The target is a protein from Companilactobacillus that contains a HicB-like antitoxin domain, and the sequence used may cover only one domain of it.

Target sequence: MTDTITYPAVLSRSEMDENILYNVTFPDLSSANTYGMNIRDARSNAETLLSLLLNDLKHFPESSSLIDLQKHYPNSIVSLITVKRQH

Starting binder, a 124-residue nanobody (VHH): QLQLVESGGGLVQAGGSLRLSCTASGNAYLMGWFRQGPGKEREFVASIDDVKGTTYYADSVKGRFTISRDNAKNTLYLQMNSLKSEDTAVYYCAKMYPVGKGPPNPYGALGAWWGKGTRVTVSS

In silico complex, binder last:
């Protein structure tokens, strides 16, 4: 049986001088954040972060609804991040 | 749940000392301290590499602050000496994860799990 975990991430565009970056937060894992220099890297970094966090989390909170988050963050990209648990 | 619990904050006179503690569960690749002063963005203070024990400091705290770890207690410390009013901030413990391939961010790694913070006020 494949053991997978899914959480929505909120990707928010930010500008710093010469750079545009995408900040990544997890509404259901509020202490966690990352970023990427484009959407693809931001999603990849979010996946890697979530995979690493699986080794540290004892409890996995219920994931929020994608639709509800899109309503709350209309100017951000809400993306589902799914990772497999490694044995 | 992964918990980072900071303690040791408080009010201290300029020139004084405080020692901050952060208890962490699980394996830590790279841990550090960050701070956010009034009206400022969160900034890097110090970090320590889990494997090599190598330490890194922001220029503003070099020579005054010392980061260390007690592996037996799974506890990260920040010894703050010769405190200045500019050191007034909420201090955050962070567990950092090597998630990306981009240039170093101000956290030393691209992903982090943050503690709740402990307030330090340095009075003149």
């Amino acid at each position: 049986m494949t053991d997978t975990i899914t959480y929505p991430a909120v990707l928010s565009r930010s500008e710093m001088d010469e750079n545009i970056l995408y900040n990544v937060t997890f509404p259901d894992l509020s202490s966690a954040n990352t970023y990427g220099m484009n959407i693809r890297d931001a999603r990849s970094n979010a996946e890697t972060l979530l995979s690493l966090l699986l080794n540290d989390l004892k409890h996995f909170p219920e994931s929020s609804s994608l639709i509800d988050l899109q309503k709350h963050y209309p100017n951000s990209i809400v993306s589902l991040i799914t990772v497999k648990r490694q044995h | 749940q992964l918990q980072l619990v900071e303690s040791g904050g408080g009010l201290v006179q300029a020139g004084g000392s405080l020692r901050l503690s952060c208890t962490a569960s699980g394996n830590a690749y790279l841990m550090g301290w960050f701070r956010q002063g009034p009206g400022k963005e969160r900034e890097f203070v110090a970090s320590i590499d889990d494997v090599k024990g190598t330490t890194y400091y922001a220029d503003s705290v070099k020579g005054r602050f010392t980061i260390s770890r007690d592996n037996a207690k799974n506890t990260l410390y920040l010894q703050m000496n010769s405190l200045k009013s500019e050191d007034t901030a909420v201090y955050y413990c962070a567990k950092m994860y090597p998630v990306g391939k981009g240039p170093p961010n101000p956290y030393g790694a691209l992903g982090a799990w943050w503690g709740k913070g402990t307030r330090v006020t340095v009075s003149s």

The site on the target combines a helical face, where L49, L52 and L53 lie between polar N45 and T48 and acidic D56, with a strand running from A32 to Y35 and neighboring loops. Numbering is sequential along each chain and follows no antibody scheme. All structures are computed, and every binding outcome is a prediction from a modeled interface, not a measurement. Each step makes one replacement in the binder and is compared with the parent, the best design up to that point.

## Step 1: position 111

G to M at position 111 is predicted to render the binder far less potent. The glycine sits in marginal contact with target N33, T34 and L49, where strand meets helix. With methionine the binder cannot be placed reliably, which suggests little room for a side chain.

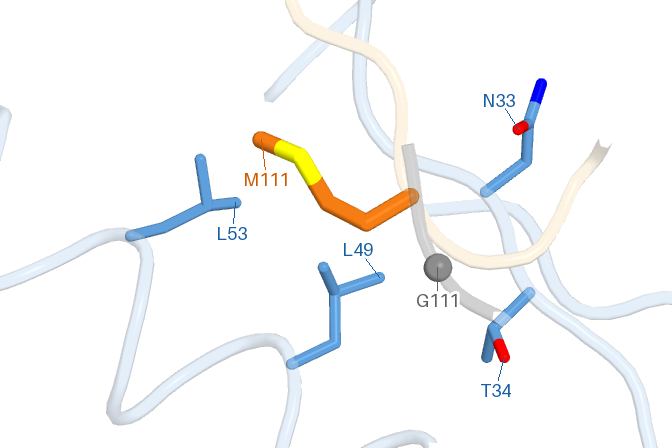
G to M at position 111, with the old residue in gray, the new side chain in orange and target N33, T34, L49 and L53 in blue. Only one of the repeated predictions is pictured each time, with dashes for its possible hydrogen bonds; a bond that most other predictions lack is treated as absent in the text.

## Step 2: position 111

For G to I at position 111, predicted binding is much lower. No dependable complex emerges. Isoleucine branches close to the backbone and may crowd the target residues that glycine only grazes.

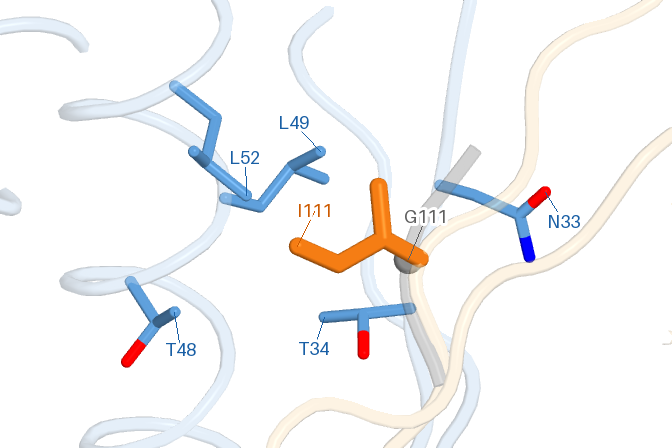
G to I at position 111, with target N33, T34, T48, L49 and L52.

## Step 3: position 99

The replacement here is V to Y at position 99, and predicted binding worsens. Valine rests against target N45, T48 and L49, whereas the tyrosine variant has an uncertain position. A long aromatic side chain probably fits this patch of helix less well than a compact one.

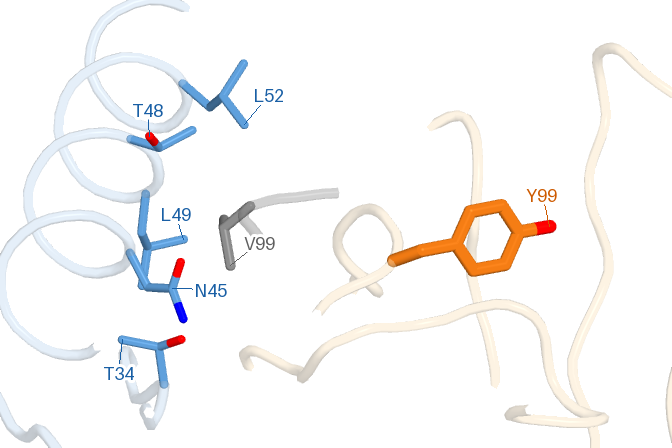
V to Y at position 99, laid onto the parent's pose, with target T34, N45, T48, L49 and L52.

## Step 4: position 97

Modeling suggests that, with Y to M at position 97, the binder loses much of its affinity. Tyrosine lies against target L49, L52 and L53 and hydrogen-bonds to D56. Methionine is hydrophobic but has neither ring nor hydroxyl, which may explain why no reliable binding mode is found.

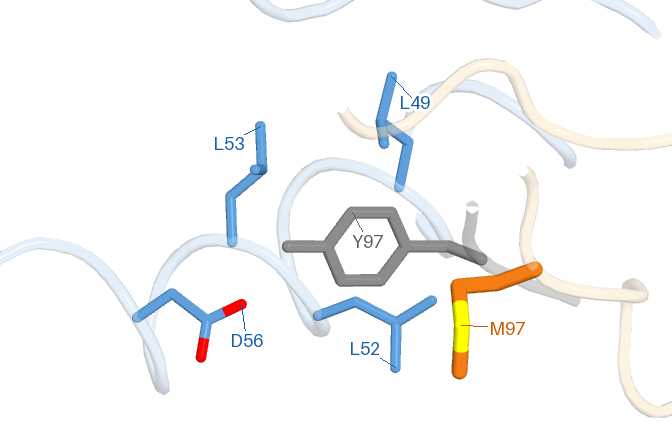
Y to M at position 97, with target L49, L52, L53 and D56.

## Step 5: position 113

W to S at position 113 is expected to render the binder far less potent. Tryptophan spans target L29, S31, A32, L53 and L57. Small, polar serine presumably leaves this largely nonpolar surface uncovered, and the complex becomes poorly defined.

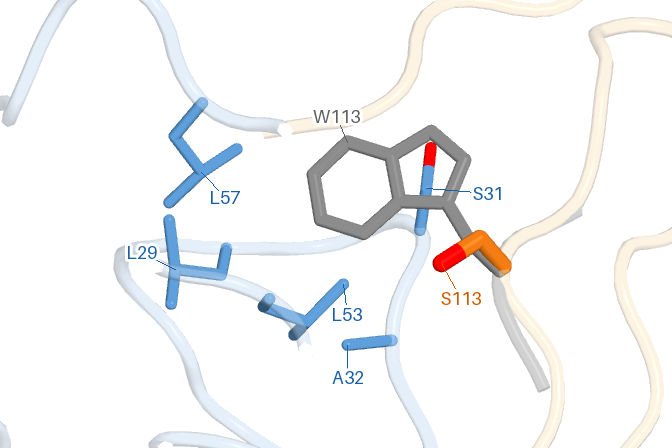
W to S at position 113, laid onto the parent's pose, with target L29, S31, A32, L53 and L57.

## Step 6: position 98

For P to F at position 98, computed binding is much lower. Proline only brushes target T48 and L52, and the variant has no trustworthy placement, so contacts explain little. Proline's rigidity may help to orient binder Y97 and V99 on either side.

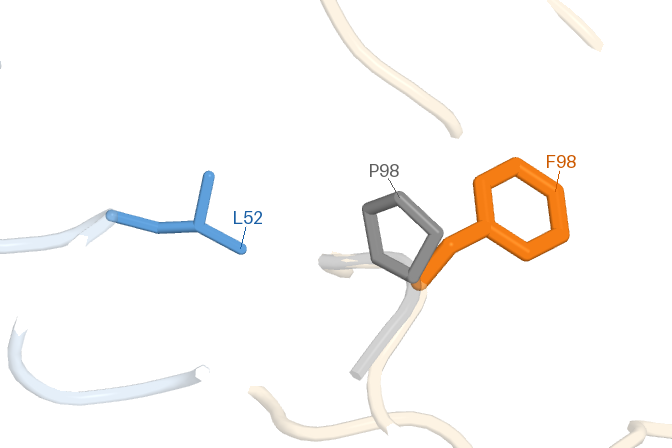
P to F at position 98, with target L52.

## Step 7: position 97

This step tests Y to G at position 97, and predicted binding worsens sharply. Glycine removes the side chain that meets the target's helical leucines and D56, and it may also loosen the binder's loop. No convincing complex is obtained.

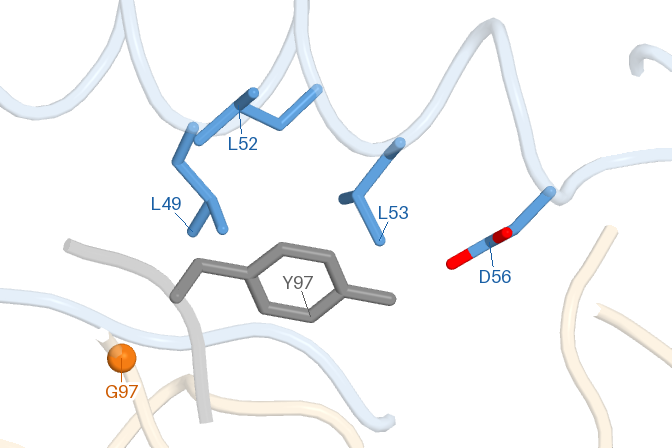
Y to G at position 97, laid onto the parent's pose, with target L49, L52, L53 and D56.

## Step 8: position 111

Modeling suggests a large loss of affinity upon G to L at position 111. Leucine is a chemical match for nearby target L49, yet the binder's placement becomes unreliable. Fit appears to matter more here than hydrophobicity.

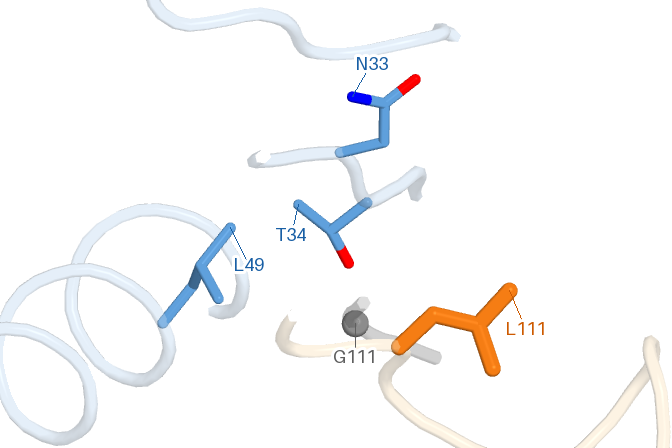
G to L at position 111, with target N33, T34 and L49.

## Step 9: position 111

G to Y at position 111 renders the binder far less potent in the prediction. Its bound arrangement is unresolved. In the parent, flanking L110 and A112 use their backbones to hydrogen-bond to target T34 and N33, a geometry that glycine may make easier to adopt.

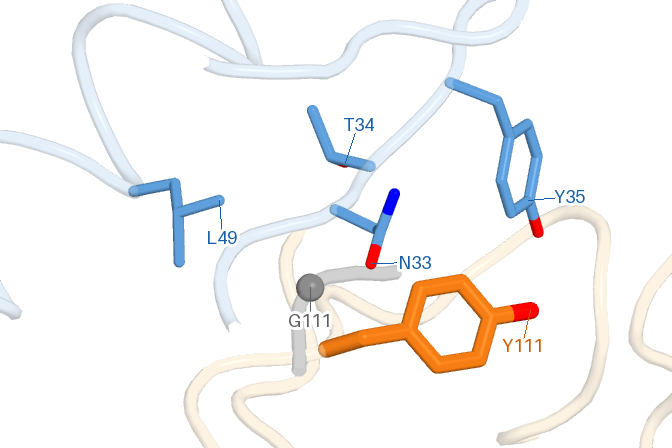
G to Y at position 111, with target N33, T34, Y35 and L49.

## Step 10: position 100

For G to A at position 100, predicted binding is much lower. Glycine makes only glancing contact with target N45, yet an added methyl group leaves the complex in doubt. The loop may need either the clearance or the unusual backbone angles that glycine allows.

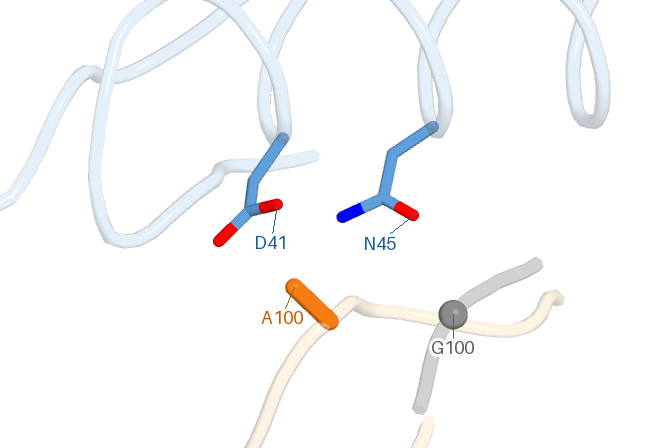
G to A at position 100, with target D41 and N45.

## Step 11: position 30

The replacement examined is L to Y at position 30, and predicted binding improves. Neither residue makes a persistent contact with the target, so contacts do not explain the gain. An indirect effect on the binder's loops is possible. Y30 is carried forward in the new parent.

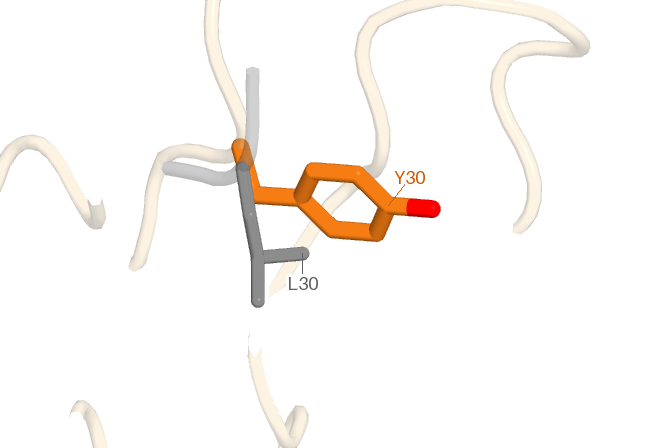
L to Y at position 30, with no target residue near enough to be drawn.

## Step 12: position 97

Modeling suggests that, with Y to F at position 97, the binder loses a great deal of affinity. The parent's tyrosine contacts target L49, L52, L53 and D56 and hydrogen-bonds to that aspartate. Phenylalanine lacks only the hydroxyl but gives no reliable complex, which points to an important role for the hydrogen bond.

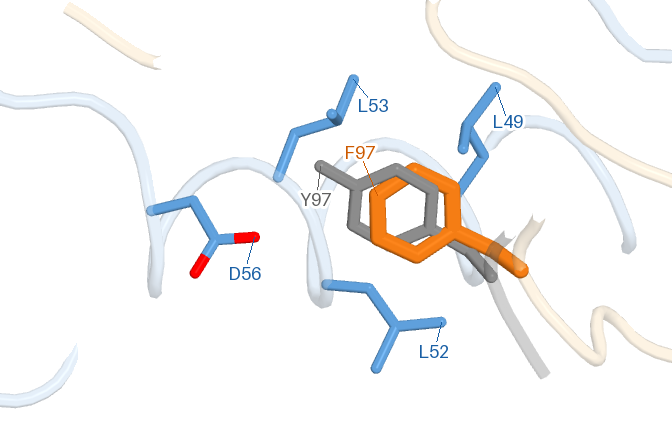
Y to F at position 97, with target L49, L52, L53 and D56.

## Step 13: position 111

G to F at position 111 is predicted to render the binder less potent. Where glycine hardly meets the target, the ring settles against target T34, N45, T48, L49 and L52, and binder Q1 gains a hydrogen bond to the backbone of target H59.

However, binder Y97 loses contact with target L49, binder P98 loses contact with target L52, and the backbone of binder N27 no longer bonds to target D56. The ring seems to make room by displacing existing interactions, at a cost its own contacts do not repay.

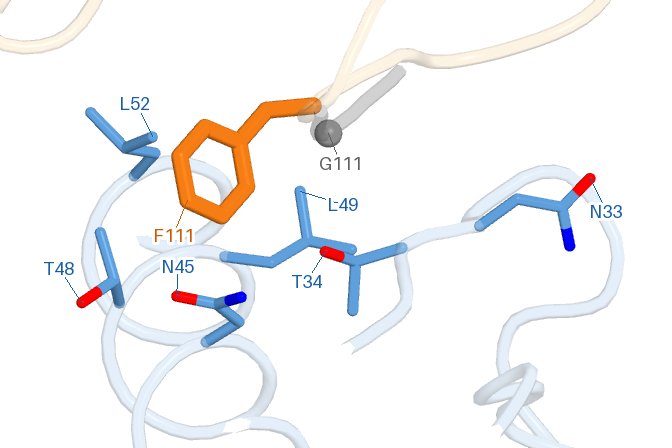
G to F at position 111, with target N33, T34, N45, T48, L49 and L52.

## Step 14: position 95

For K to R at position 95, computed binding is much lower. Lysine forms a salt bridge with target D56. Arginine keeps the charge, but the variant cannot be positioned with confidence. Its broader tip may fit poorly at an aspartate that also engages binder Y97.

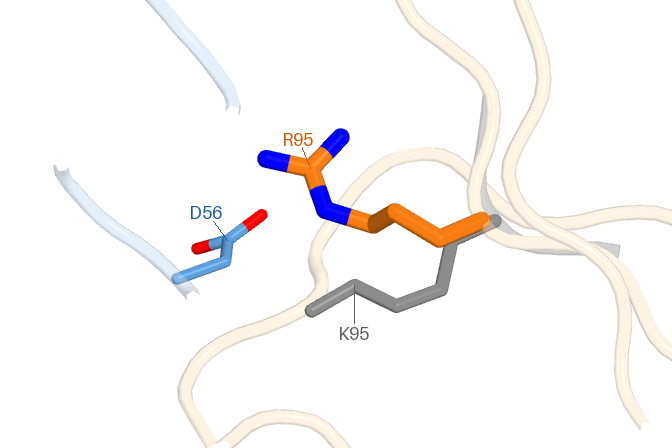
K to R at position 95, with target D56.

## Step 15: position 99

This step concerns V to G at position 99, and predicted binding worsens greatly. The side chain that meets target N45, T48 and L49 is gone, and the complex is ill defined. Together with the tyrosine result, this suggests a preference for moderate size.

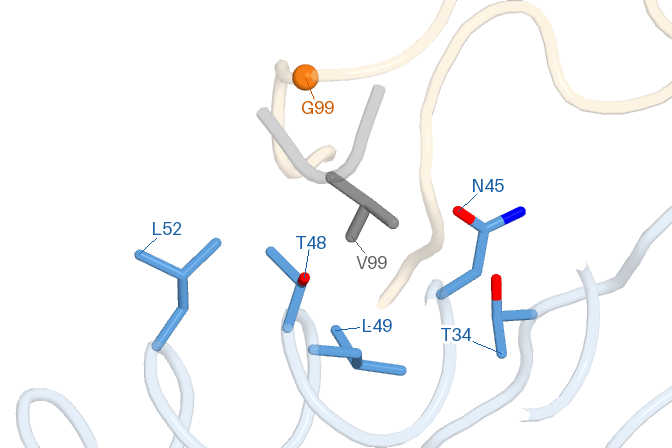
V to G at position 99, with target T34, N45, T48, L49 and L52.

## Step 16: position 111

Modeling suggests a steep loss of affinity upon G to D at position 111. No credible binding mode remains. Besides taking up space that glycine leaves free, aspartate would probably bring a charge close to the target's nonpolar L49.

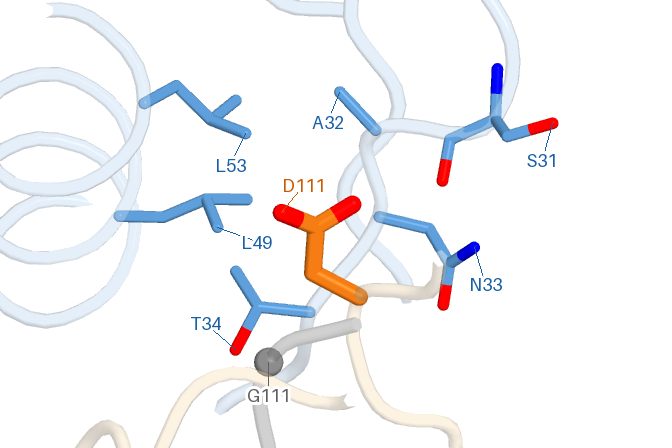
G to D at position 111, with target S31, A32, N33, T34, L49 and L53.

## Step 17: position 97

Y to D at position 97 is expected to render the binder far less potent. Aspartate has no ring to cover the target's leucines and may repel target D56, tyrosine's hydrogen-bond partner. The binder's position is left uncertain.

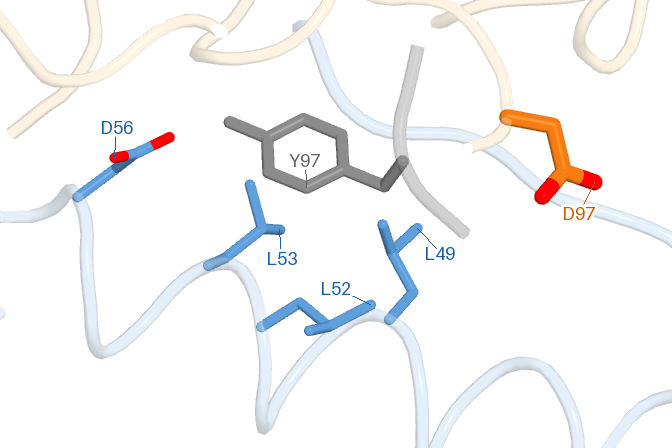
Y to D at position 97, laid onto the parent's pose, with target L49, L52, L53 and D56.

## Step 18: position 112

For A to L at position 112, predicted binding is much higher. Leucine keeps alanine's backbone-to-backbone hydrogen bond with target N33 and adds close contact with the same residue, possibly shielding that bond from water.

Elsewhere, binder Q1 now rests against target L57 and hydrogen-bonds to the backbone of target H59. Binder N27 loses its backbone bond to target D56, and binder W113 loses contact with target L29. The gain may therefore reflect both the local fit and a wider adjustment of the interface. L112 is carried forward.

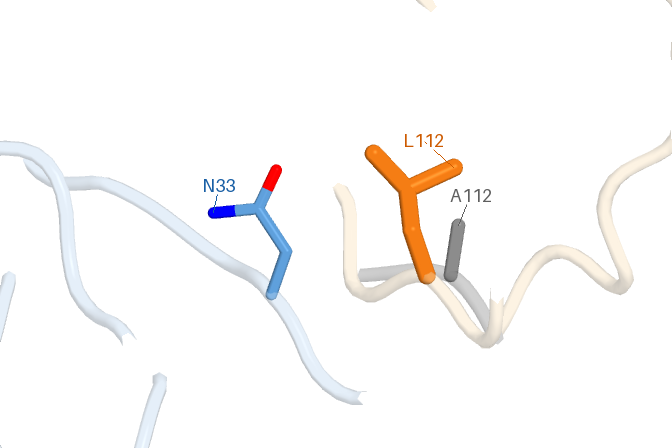
A to L at position 112, with target N33.

## The resulting design and the target's preferences

The best design combines L to Y at position 30 with A to L at position 112. It is predicted to bind far better than the starting design, and its interface is modeled with confidence.

Final sequence: QLQLVESGGGLVQAGGSLRLSCTASGNAYYMGWFRQGPGKEREFVASIDDVKGTTYYADSVKGRFTISRDNAKNTLYLQMNSLKSEDTAVYYCAKMYPVGKGPPNPYGALGLWWGKGTRVTVSS

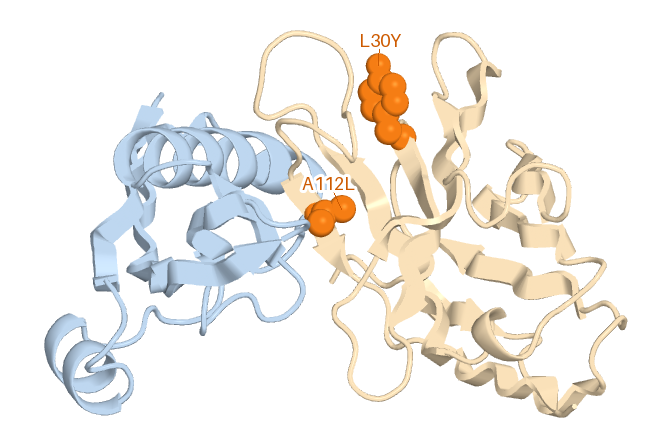
The whole final complex, with the target in pale blue, the binder in pale orange and the changed side chains, Y30 and L112, as orange spheres.

Along the target's helix, the predictions favor a close match of shape and polarity. Binder position 97 calls for tyrosine, which covers the leucines and bonds to target D56. Lysine is preferred to arginine at 95 for the salt bridge to the same aspartate, and compact valine suits 99.

Along the target's strand and adjoining loop, the backbones of binder G108, L110, L112 and W114 hydrogen-bond to target Y35, T34, N33 and S31, respectively. Here the predictions favor leucine over alanine at binder position 112, and a large tryptophan at 113 that reaches from strand to helix. Away from direct contact, they favor tyrosine over leucine at 30.

The predictions argue against replacing binder P98, G100 or G111, since sparse contact does not imply spare room. They also disfavor shrinking V99 or W113, enlarging V99 to tyrosine, and making even conservative replacements at K95 or Y97, the partners of target D56.